Client: The target is an SHSP domain-containing protein: MSSQPQPTALAHIRSTRQPSHMNRIDLSVNATPTQHVLLAPLGPGFTIESITISAKRGNILAIVAERFDMEADCHYEWQVQFDRDADMGQIHANLDRGMLTVSVRRIPDPTRRP

The starting binder is: MRRKRKLLKAGVAAEPREEDGKPIYTLYIEEEFEEDDEIIMGPNFSENVTLEELKRILRRLAEKYPEKREEFEEVLRRQ

The predicted pose of the binder on its target:
Amino acid sequence: MSSQPQPTALAHIRSTRQPSHMNRIDLSVNATPTQHVLLAPLGPGFTIESITISAKRGNILAIVAERFDMEADCHYEWQVQFDRDADMGQIHANLDRGMLTVSVRRIPDPTRRP
Amino acid sequence: MRRKRKLLKAGVAAEPREEDGKPIYTLYIEEEFEEDDEIIMGPNFSENVTLEELKRILRRLAEKYPEKREEFEEVLRRQ
Repeated sequence: MSSQPQPTALAHIRSTRQPSHMNRIDLSVNATPTQHVLLAPLGPGFTIESITISAKRGNILAIVAERFDMEADCHYEWQVQFDRDADMGQIHANLDRGMLTVSVRRIPDPTRRP
Repeated sequence: MRRKRKLLKAGVAAEPREEDGKPIYTLYIEEEFEEDDEIIMGPNFSENVTLEELKRILRRLAEKYPEKREEFEEVLRRQ
């Protein structure tokens, strides 16, 4: 029996605080067989020390980010609730040229067959 | 309620990559957060940076986390 990697249900993204419409940042989440992958196209003005990523109960990832290149309207907050198969103890984040990638390991289901 | 942050680890990967003829370094941090008497661990968090960006970020980290200043200044000296 084939067990193909399948997309899980999409995570729920909630922007709890963002600047004005012109400076909004839209997040996306996709899944591979082993990971939920969040992409945040932050653009210039962010660095690793101004971004806080933390796990909350209920499979919620909290992201707080501030831009250093604006005088005001520079604070962002998101909460992303992942599907129940998210292992919130296995979170890895990388910032590369303004793109923030956050990977959350998926809990394997031993009854599944490849 | 106040959330306090502590920097647990910071460092630079031993070997940079080359990208368009320039070395690209991987800076990484790990933080913990204290909330309601509970310690919450942050993720393994990294950033890909040029040497100029690395130096700037490490100086700011040394200012923000003075308990780690000597460690960050040593990394700066090696670069």

Consultant: The structures and binding effects here are all model predictions, so experiments might show something different.

Client: Binder Phe45 rests against target Ile48, Ile51, Ile53, Ala93, Asn94 and Leu100, while Ser46 pairs backbones with Ala93 and Leu95. Would switching to p.Phe45Leu + p.Ser46Lys improve our hit?

Consultant: No, a setback is predicted, so the starting design remains the incumbent. The pose shifts: Leu45 takes over the backbone pairing and Lys46 meets target Ile48. The binder strand appears to slip out of register, perhaps for want of its aromatic anchor.

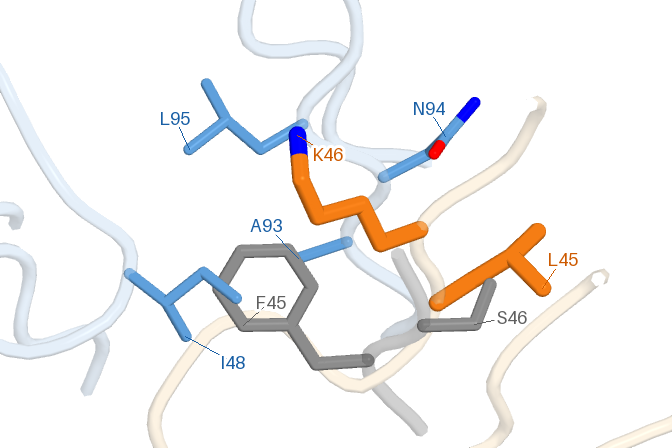
Mutations p.Phe45Leu + p.Ser46Lys near target Ile48 and Ala93 to Leu95, with the old binder overlaid on the new pose, old side chains gray, new ones orange and target residues blue. Dashes in these pictures mark polar contacts in a single prediction; only those that persist from model to model count as bonds in the text.

Client: Binder Asn44 pairs with the backbone of target Ile91 and Ala93, Ser46 also hydrogen-bonds to Asn94, and Arg56 has no steady partner. Is p.Asn44Ser + p.Ser46Tyr + p.Arg56Lys expected to bind less well than the incumbent?

Consultant: Yes, far weaker binding is predicted. No reliable pose emerges, so there are no new contacts to read. A bulky tyrosine might disturb the paired strands, but its effect is not isolated.

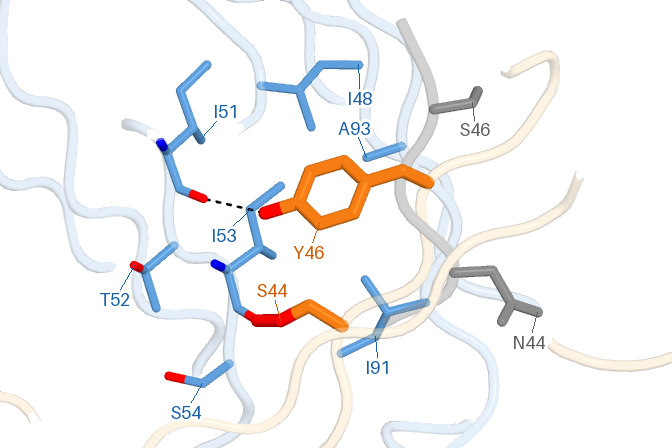
Mutations p.Asn44Ser + p.Ser46Tyr with target Ile48, Ile53, Ile91 and Ala93.

Client: Binder Ile29 touches target Ile48, and Pro43 touches Ile53 and Ile91. Binder Glu47 lies against target Thr47, Ile48 and Leu95, hydrogen-bonding to Ile48's backbone. Which way does binding move with p.Ile29Leu + p.Pro43Val + p.Glu47Asp?

Consultant: Sharply downward, in the prediction, and the binder cannot be placed with confidence. These mutations look mild, yet each reshapes a side chain fitted against hydrophobic residues, and any could be responsible.

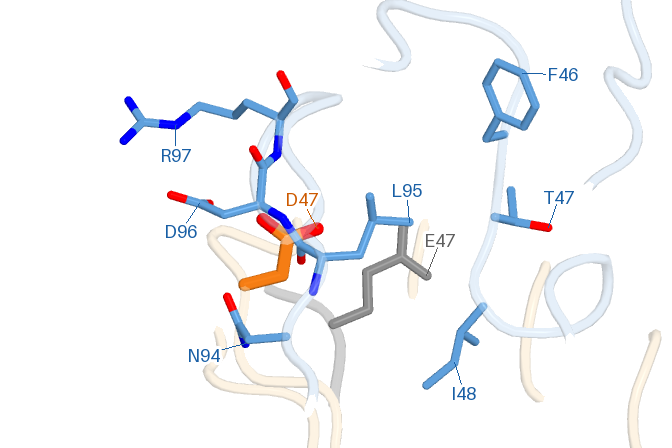
Mutation p.Glu47Asp, laid onto the earlier pose, near target Thr47, Ile48 and Leu95.

Client: Unlike Glu47, binder Leu54 and Lys68 have no lasting target contact. Does p.Glu47Gln + p.Leu54Met + p.Lys68Ala leave predicted affinity intact?

Consultant: Yes, predicted affinity is about the same, and the incumbent stays. Gln47 keeps the packing and the hydrogen bond to target Ile48, while the other two remain disengaged. That suggests position 47 needs reach and hydrogen bonding more than charge.

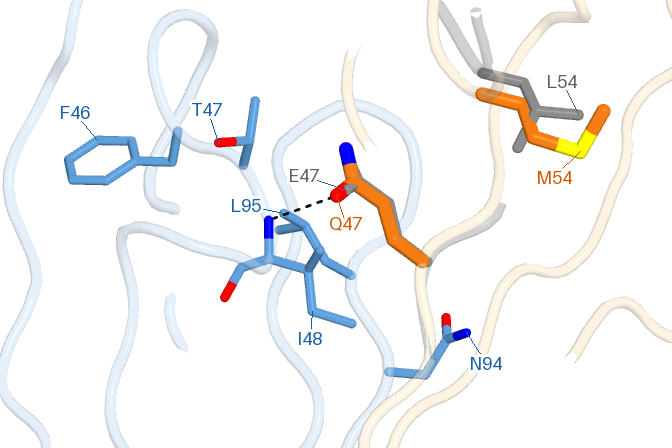
Mutations p.Glu47Gln + p.Leu54Met with target Thr47, Ile48 and Leu95.

Client: Binder Phe33 covers target Thr52 and Ser54, Ile40 grazes Ala55, and Ile57, on the helix, meets Thr47. Would p.Phe33Val + p.Ile40Thr + p.Ile57Leu be a gain or a loss?

Consultant: A predicted gain, and this candidate becomes the incumbent. Val33 keeps the same partners, Thr40 stays marginal, and Leu57 moves onto target Ile48. Binder Arg5 trades its bond to target Thr52 for bonds to the backbone of Ile48 and Ile51. Better enclosure of hydrophobic Ile48 may help, though no single mutation can take the credit.

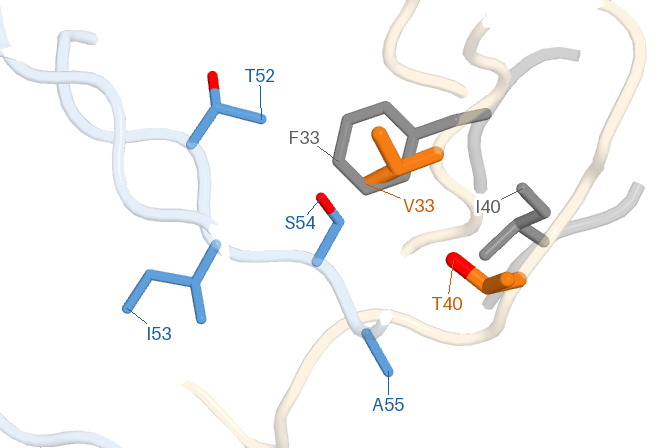
Mutations p.Phe33Val + p.Ile40Thr beside target Thr52 to Ala55.

Client: Binder Val33 now sits on target Thr52 and Ser54, Glu38 forms a salt bridge with Arg57, and Ser46 still bonds to Asn94. If built, would p.Val33Leu + p.Glu38Leu + p.Ser46Leu beat the incumbent?

Consultant: Probably not; it is predicted to fall far short, without a dependable pose. Leucine supplies neither glutamate's charge nor serine's hydroxyl, which plausibly matters beside these polar partners.

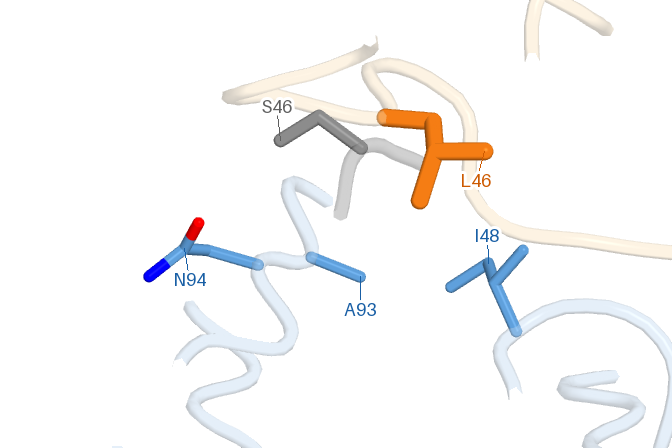
Mutation p.Ser46Leu with target Ile48, Ala93 and Asn94.

Client: Binder Ile29 and Leu57 both contact target Ile48, while Glu35 brushes Ser54 and Lys56. Would swapping the incumbent for p.Ile29Val + p.Glu35Asn + p.Leu57Met improve our hit?

Consultant: No, the model gives a large setback. Val29 and Met57 still reach Ile48, and Asn35 remains peripheral. Binder Leu27 loses target Ile48 and binder Lys64 loses Glu49, but other contacts form, so the contacts do not explain so large a drop.

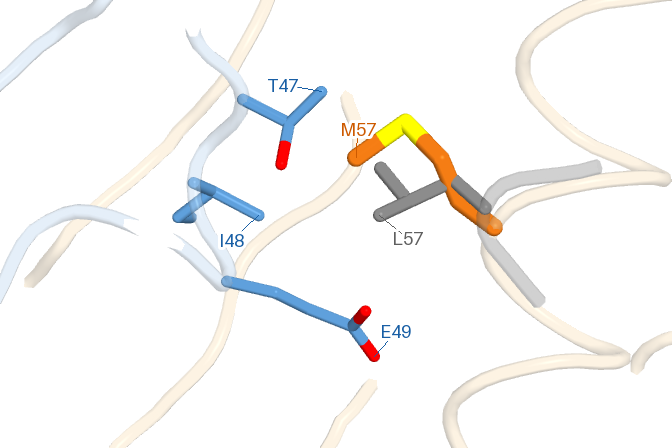
Mutation p.Leu57Met beside target Thr47, Ile48 and Glu49.

Client: Binder Pro43 and Phe45 share the hydrophobic patch around target Ile53 and Ala93, and Glu47 holds Ile48's backbone. Should we expect p.Pro43Phe + p.Phe45Tyr + p.Glu47Asp to bind less well?

Consultant: Yes, much weaker binding is predicted, with no trustworthy placement. Crowding at 43, a hydroxyl among hydrophobic residues at 45 and shorter reach at 47 are all possible causes.

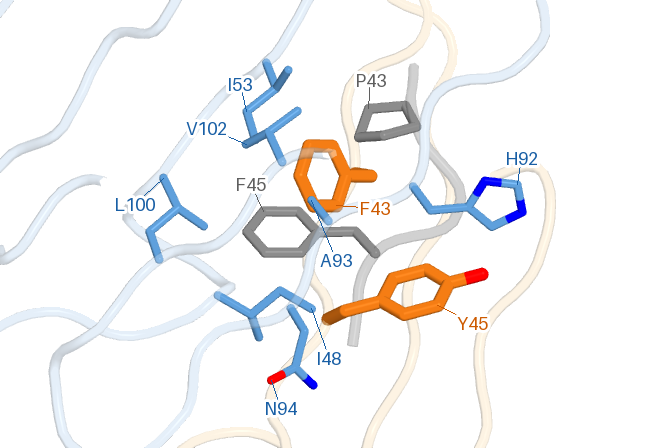
Mutations p.Pro43Phe + p.Phe45Tyr, laid onto the earlier pose, with target Ile48, Ile53, Ala93 and Leu100.

Client: Binder Glu38 pairs with target Arg57, and Pro43 nestles against Ile53, Ile91 and Ala93. In which direction does p.Glu38Arg + p.Pro43Asn take binding?

Consultant: Downward: modelled binding deteriorates. Arg38 puts a positive charge near Arg57, and Asn43 exchanges proline's packing for a hydrogen bond to Ile53's backbone. Repulsion and lost hydrophobic contact probably outweigh that bond.

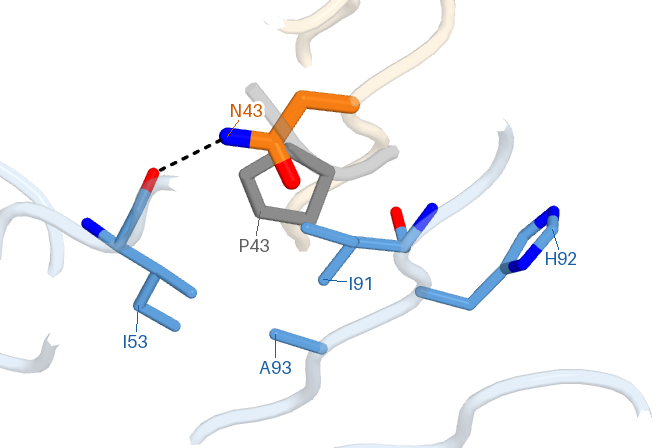
Mutation p.Pro43Asn with target Ile53, Ile91, His92 and Ala93.

Client: Binder Glu19 makes a salt bridge with target Arg97, and Leu61 leans on Glu49. Does p.Glu19Asp + p.Leu61Phe preserve predicted affinity?

Consultant: Yes, computed affinity is comparable, so the incumbent is kept. Asp19 retains the bridge and Phe61 the contact with Glu49. Some contacts elsewhere come and go, but both positions seem to tolerate a size change that keeps their chemistry.

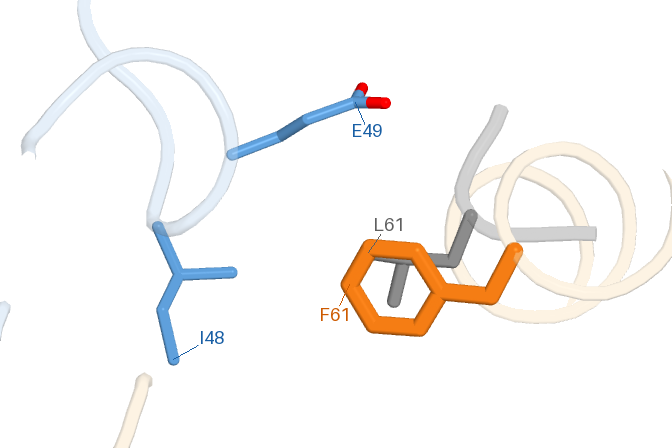
Mutation p.Leu61Phe beside target Ile48 and Glu49.

Client: Binder Leu27 touches target Ile48, while Ser46 and Asn48 hydrogen-bond to target Asn94 and Asp96, respectively. Is p.Leu27Ala + p.Ser46Asn + p.Asn48Val a gain or a loss?

Consultant: A predicted loss. The backbone pairing survives, but both of those hydrogen bonds disappear and Ala27 scarcely reaches Ile48. The side chains apparently add something that strand pairing alone cannot supply.

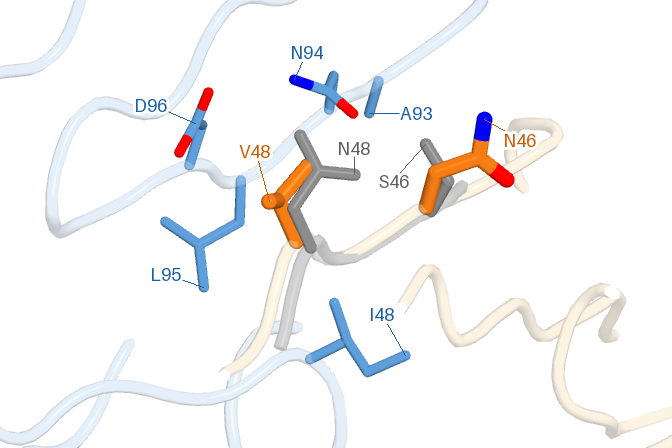
Mutations p.Ser46Asn + p.Asn48Val with target Ile48 and Ala93 to Asp96.

Client: Binder Asn44 touches and hydrogen-bonds to target His92, and Lys64 holds Glu49 through packing, a salt bridge and a bond to its backbone. Assuming p.Asn44Lys + p.Lys64Ala were built, would it beat the incumbent?

Consultant: Most likely, yes, by the prediction, and both mutations are carried forward. Lys44 keeps the strand pairing and lies against His92, while Ala64 merely touches Glu49. Binder Arg5 gains a hydrogen bond to target Thr52, and binder Glu47 one to Thr47. Since the mutated positions lose polar contacts, they offer no obvious explanation; the binder may simply seat better.

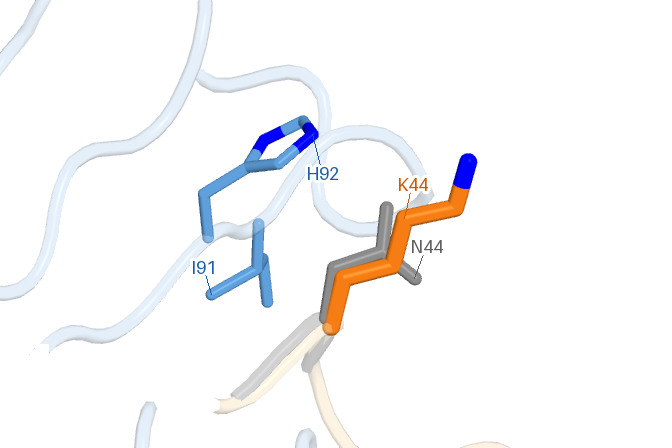
Mutation p.Asn44Lys beside target Ile91 and His92.

Client: Binder Arg5 bonds to target Thr52 and the backbone of Ile48, Glu49 and Ile51. Binder Arg60 bridges to Glu49 and rests on Phe68. Would adopting p.Arg5Pro + p.Arg60Gln improve our hit?

Consultant: No, a major setback is predicted. Pro5 only touches Thr52, and Gln60 just skims target Thr47. Proline cannot donate hydrogen bonds and glutamine has no charge, so this candidate probably suffers from dismantling the polar network around Glu49.

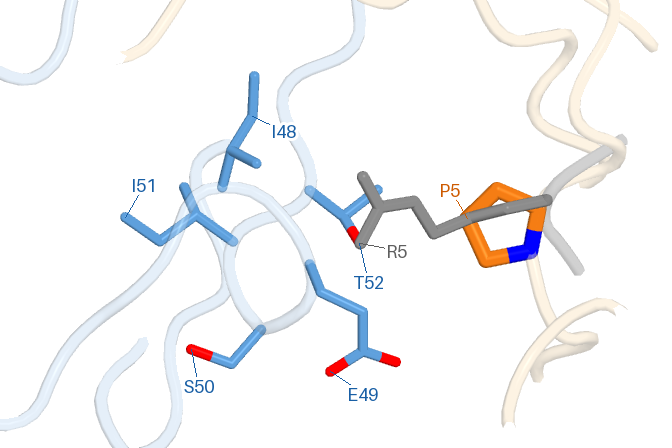
Mutation p.Arg5Pro with target Ile48 to Thr52.

Client: Binder Arg2 has no consistent partner, whereas Glu47 bonds to target Thr47 and Ile48's backbone. Would poorer binding be expected from p.Arg2Lys + p.Glu47Asp?

Consultant: Yes, far poorer binding is predicted, and no convincing pose remains. Suspicion falls on Asp47, which is one methylene shorter and may not reach those partners.

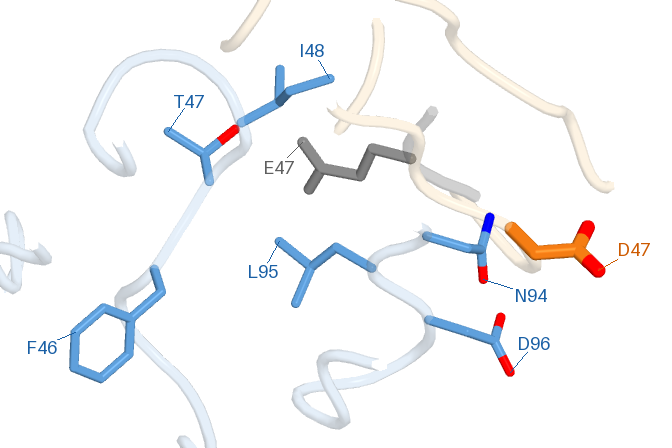
Mutation p.Glu47Asp, laid onto the earlier pose, with target Thr47, Ile48, Leu95 and Asp96.

Client: Binder Ala64 touches target Glu49, and Glu47 has those same bonds. What is the direction of any change with p.Glu47Asp + p.Ala64Met?

Consultant: Steeply downward in predicted binding, again with no settled pose. Every candidate carrying Asp47 fares this way, whatever accompanies it. The shortened side chain is thus the likely cause, although it never appears alone.

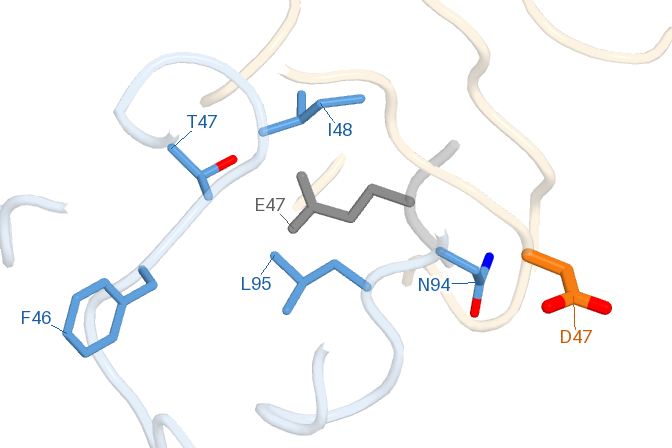
Mutation p.Glu47Asp, laid onto the earlier pose, with target Phe46 to Ile48, Asn94 and Leu95.

Client: Binder Arg5, Leu27 and Glu47 all converge on target Ile48, through hydrogen bonds, packing or both. Does p.Arg5Lys + p.Leu27Met + p.Glu47Val leave modelled affinity intact?

Consultant: No, predicted affinity drops greatly. Lys5 keeps its other partners but misses Ile48's backbone, and Met27 disengages. Val47 touches Ile48 and Leu95 without hydrogen bonding, and the binder helix loses packing against target Glu49 and Phe68. Together these changes probably loosen the hold on the target's loop.

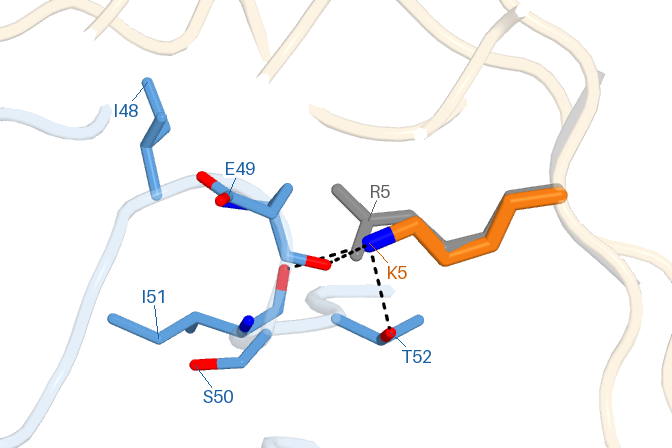
Mutation p.Arg5Lys with target Ile48 to Thr52.

Client: Which design comes out best overall?

Consultant: The one carrying p.Phe33Val + p.Ile40Thr + p.Asn44Lys + p.Ile57Leu + p.Lys64Ala. It is predicted to bind far better than the start, with a confidently modelled interface: MRRKRKLLKAGVAAEPREEDGKPIYTLYIEEEVEEDDEITMGPKFSENVTLEELKRLLRRLAEAYPEKREEFEEVLRRQ

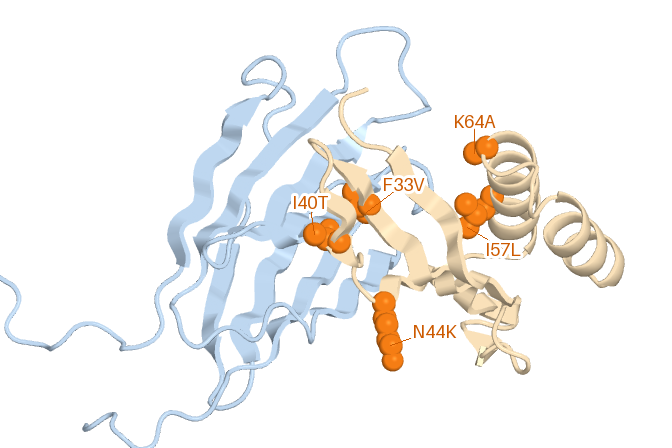
The whole final complex, with the target pale blue, the binder pale orange and side chains that differ from the start as orange spheres.

Client: What does this target want from a binder?

Consultant: The predictions favor a binder strand, residues 44 to 48, paired with the backbone of target Ile91, Ala93 and Leu95. Binder Pro43 and Phe45 cover the neighboring hydrophobic patch, while Ser46 and Asn48 offer compact polar groups to target Asn94 and Asp96. Binder position 47 appears to need the length and hydrogen bonding of glutamate or glutamine.

They also favor surrounding target Ile48 with aliphatic side chains, here binder Leu27, Ile29 and Leu57, while Arg5 bonds to that loop's backbone. Complementary charges complete the interface: binder Glu19 with target Arg97, Glu35 with Lys56, and Arg60 with Glu49. Binder positions 19, 33, 61 and 64 seem to allow some variation in size.

The clearest thing to avoid is aspartate at 47. Larger residues at 46, replacements for Arg5, Pro43 or Phe45, and positive charge facing target Arg57 also accompany weaker predicted binding, though each is seen only alongside other mutations.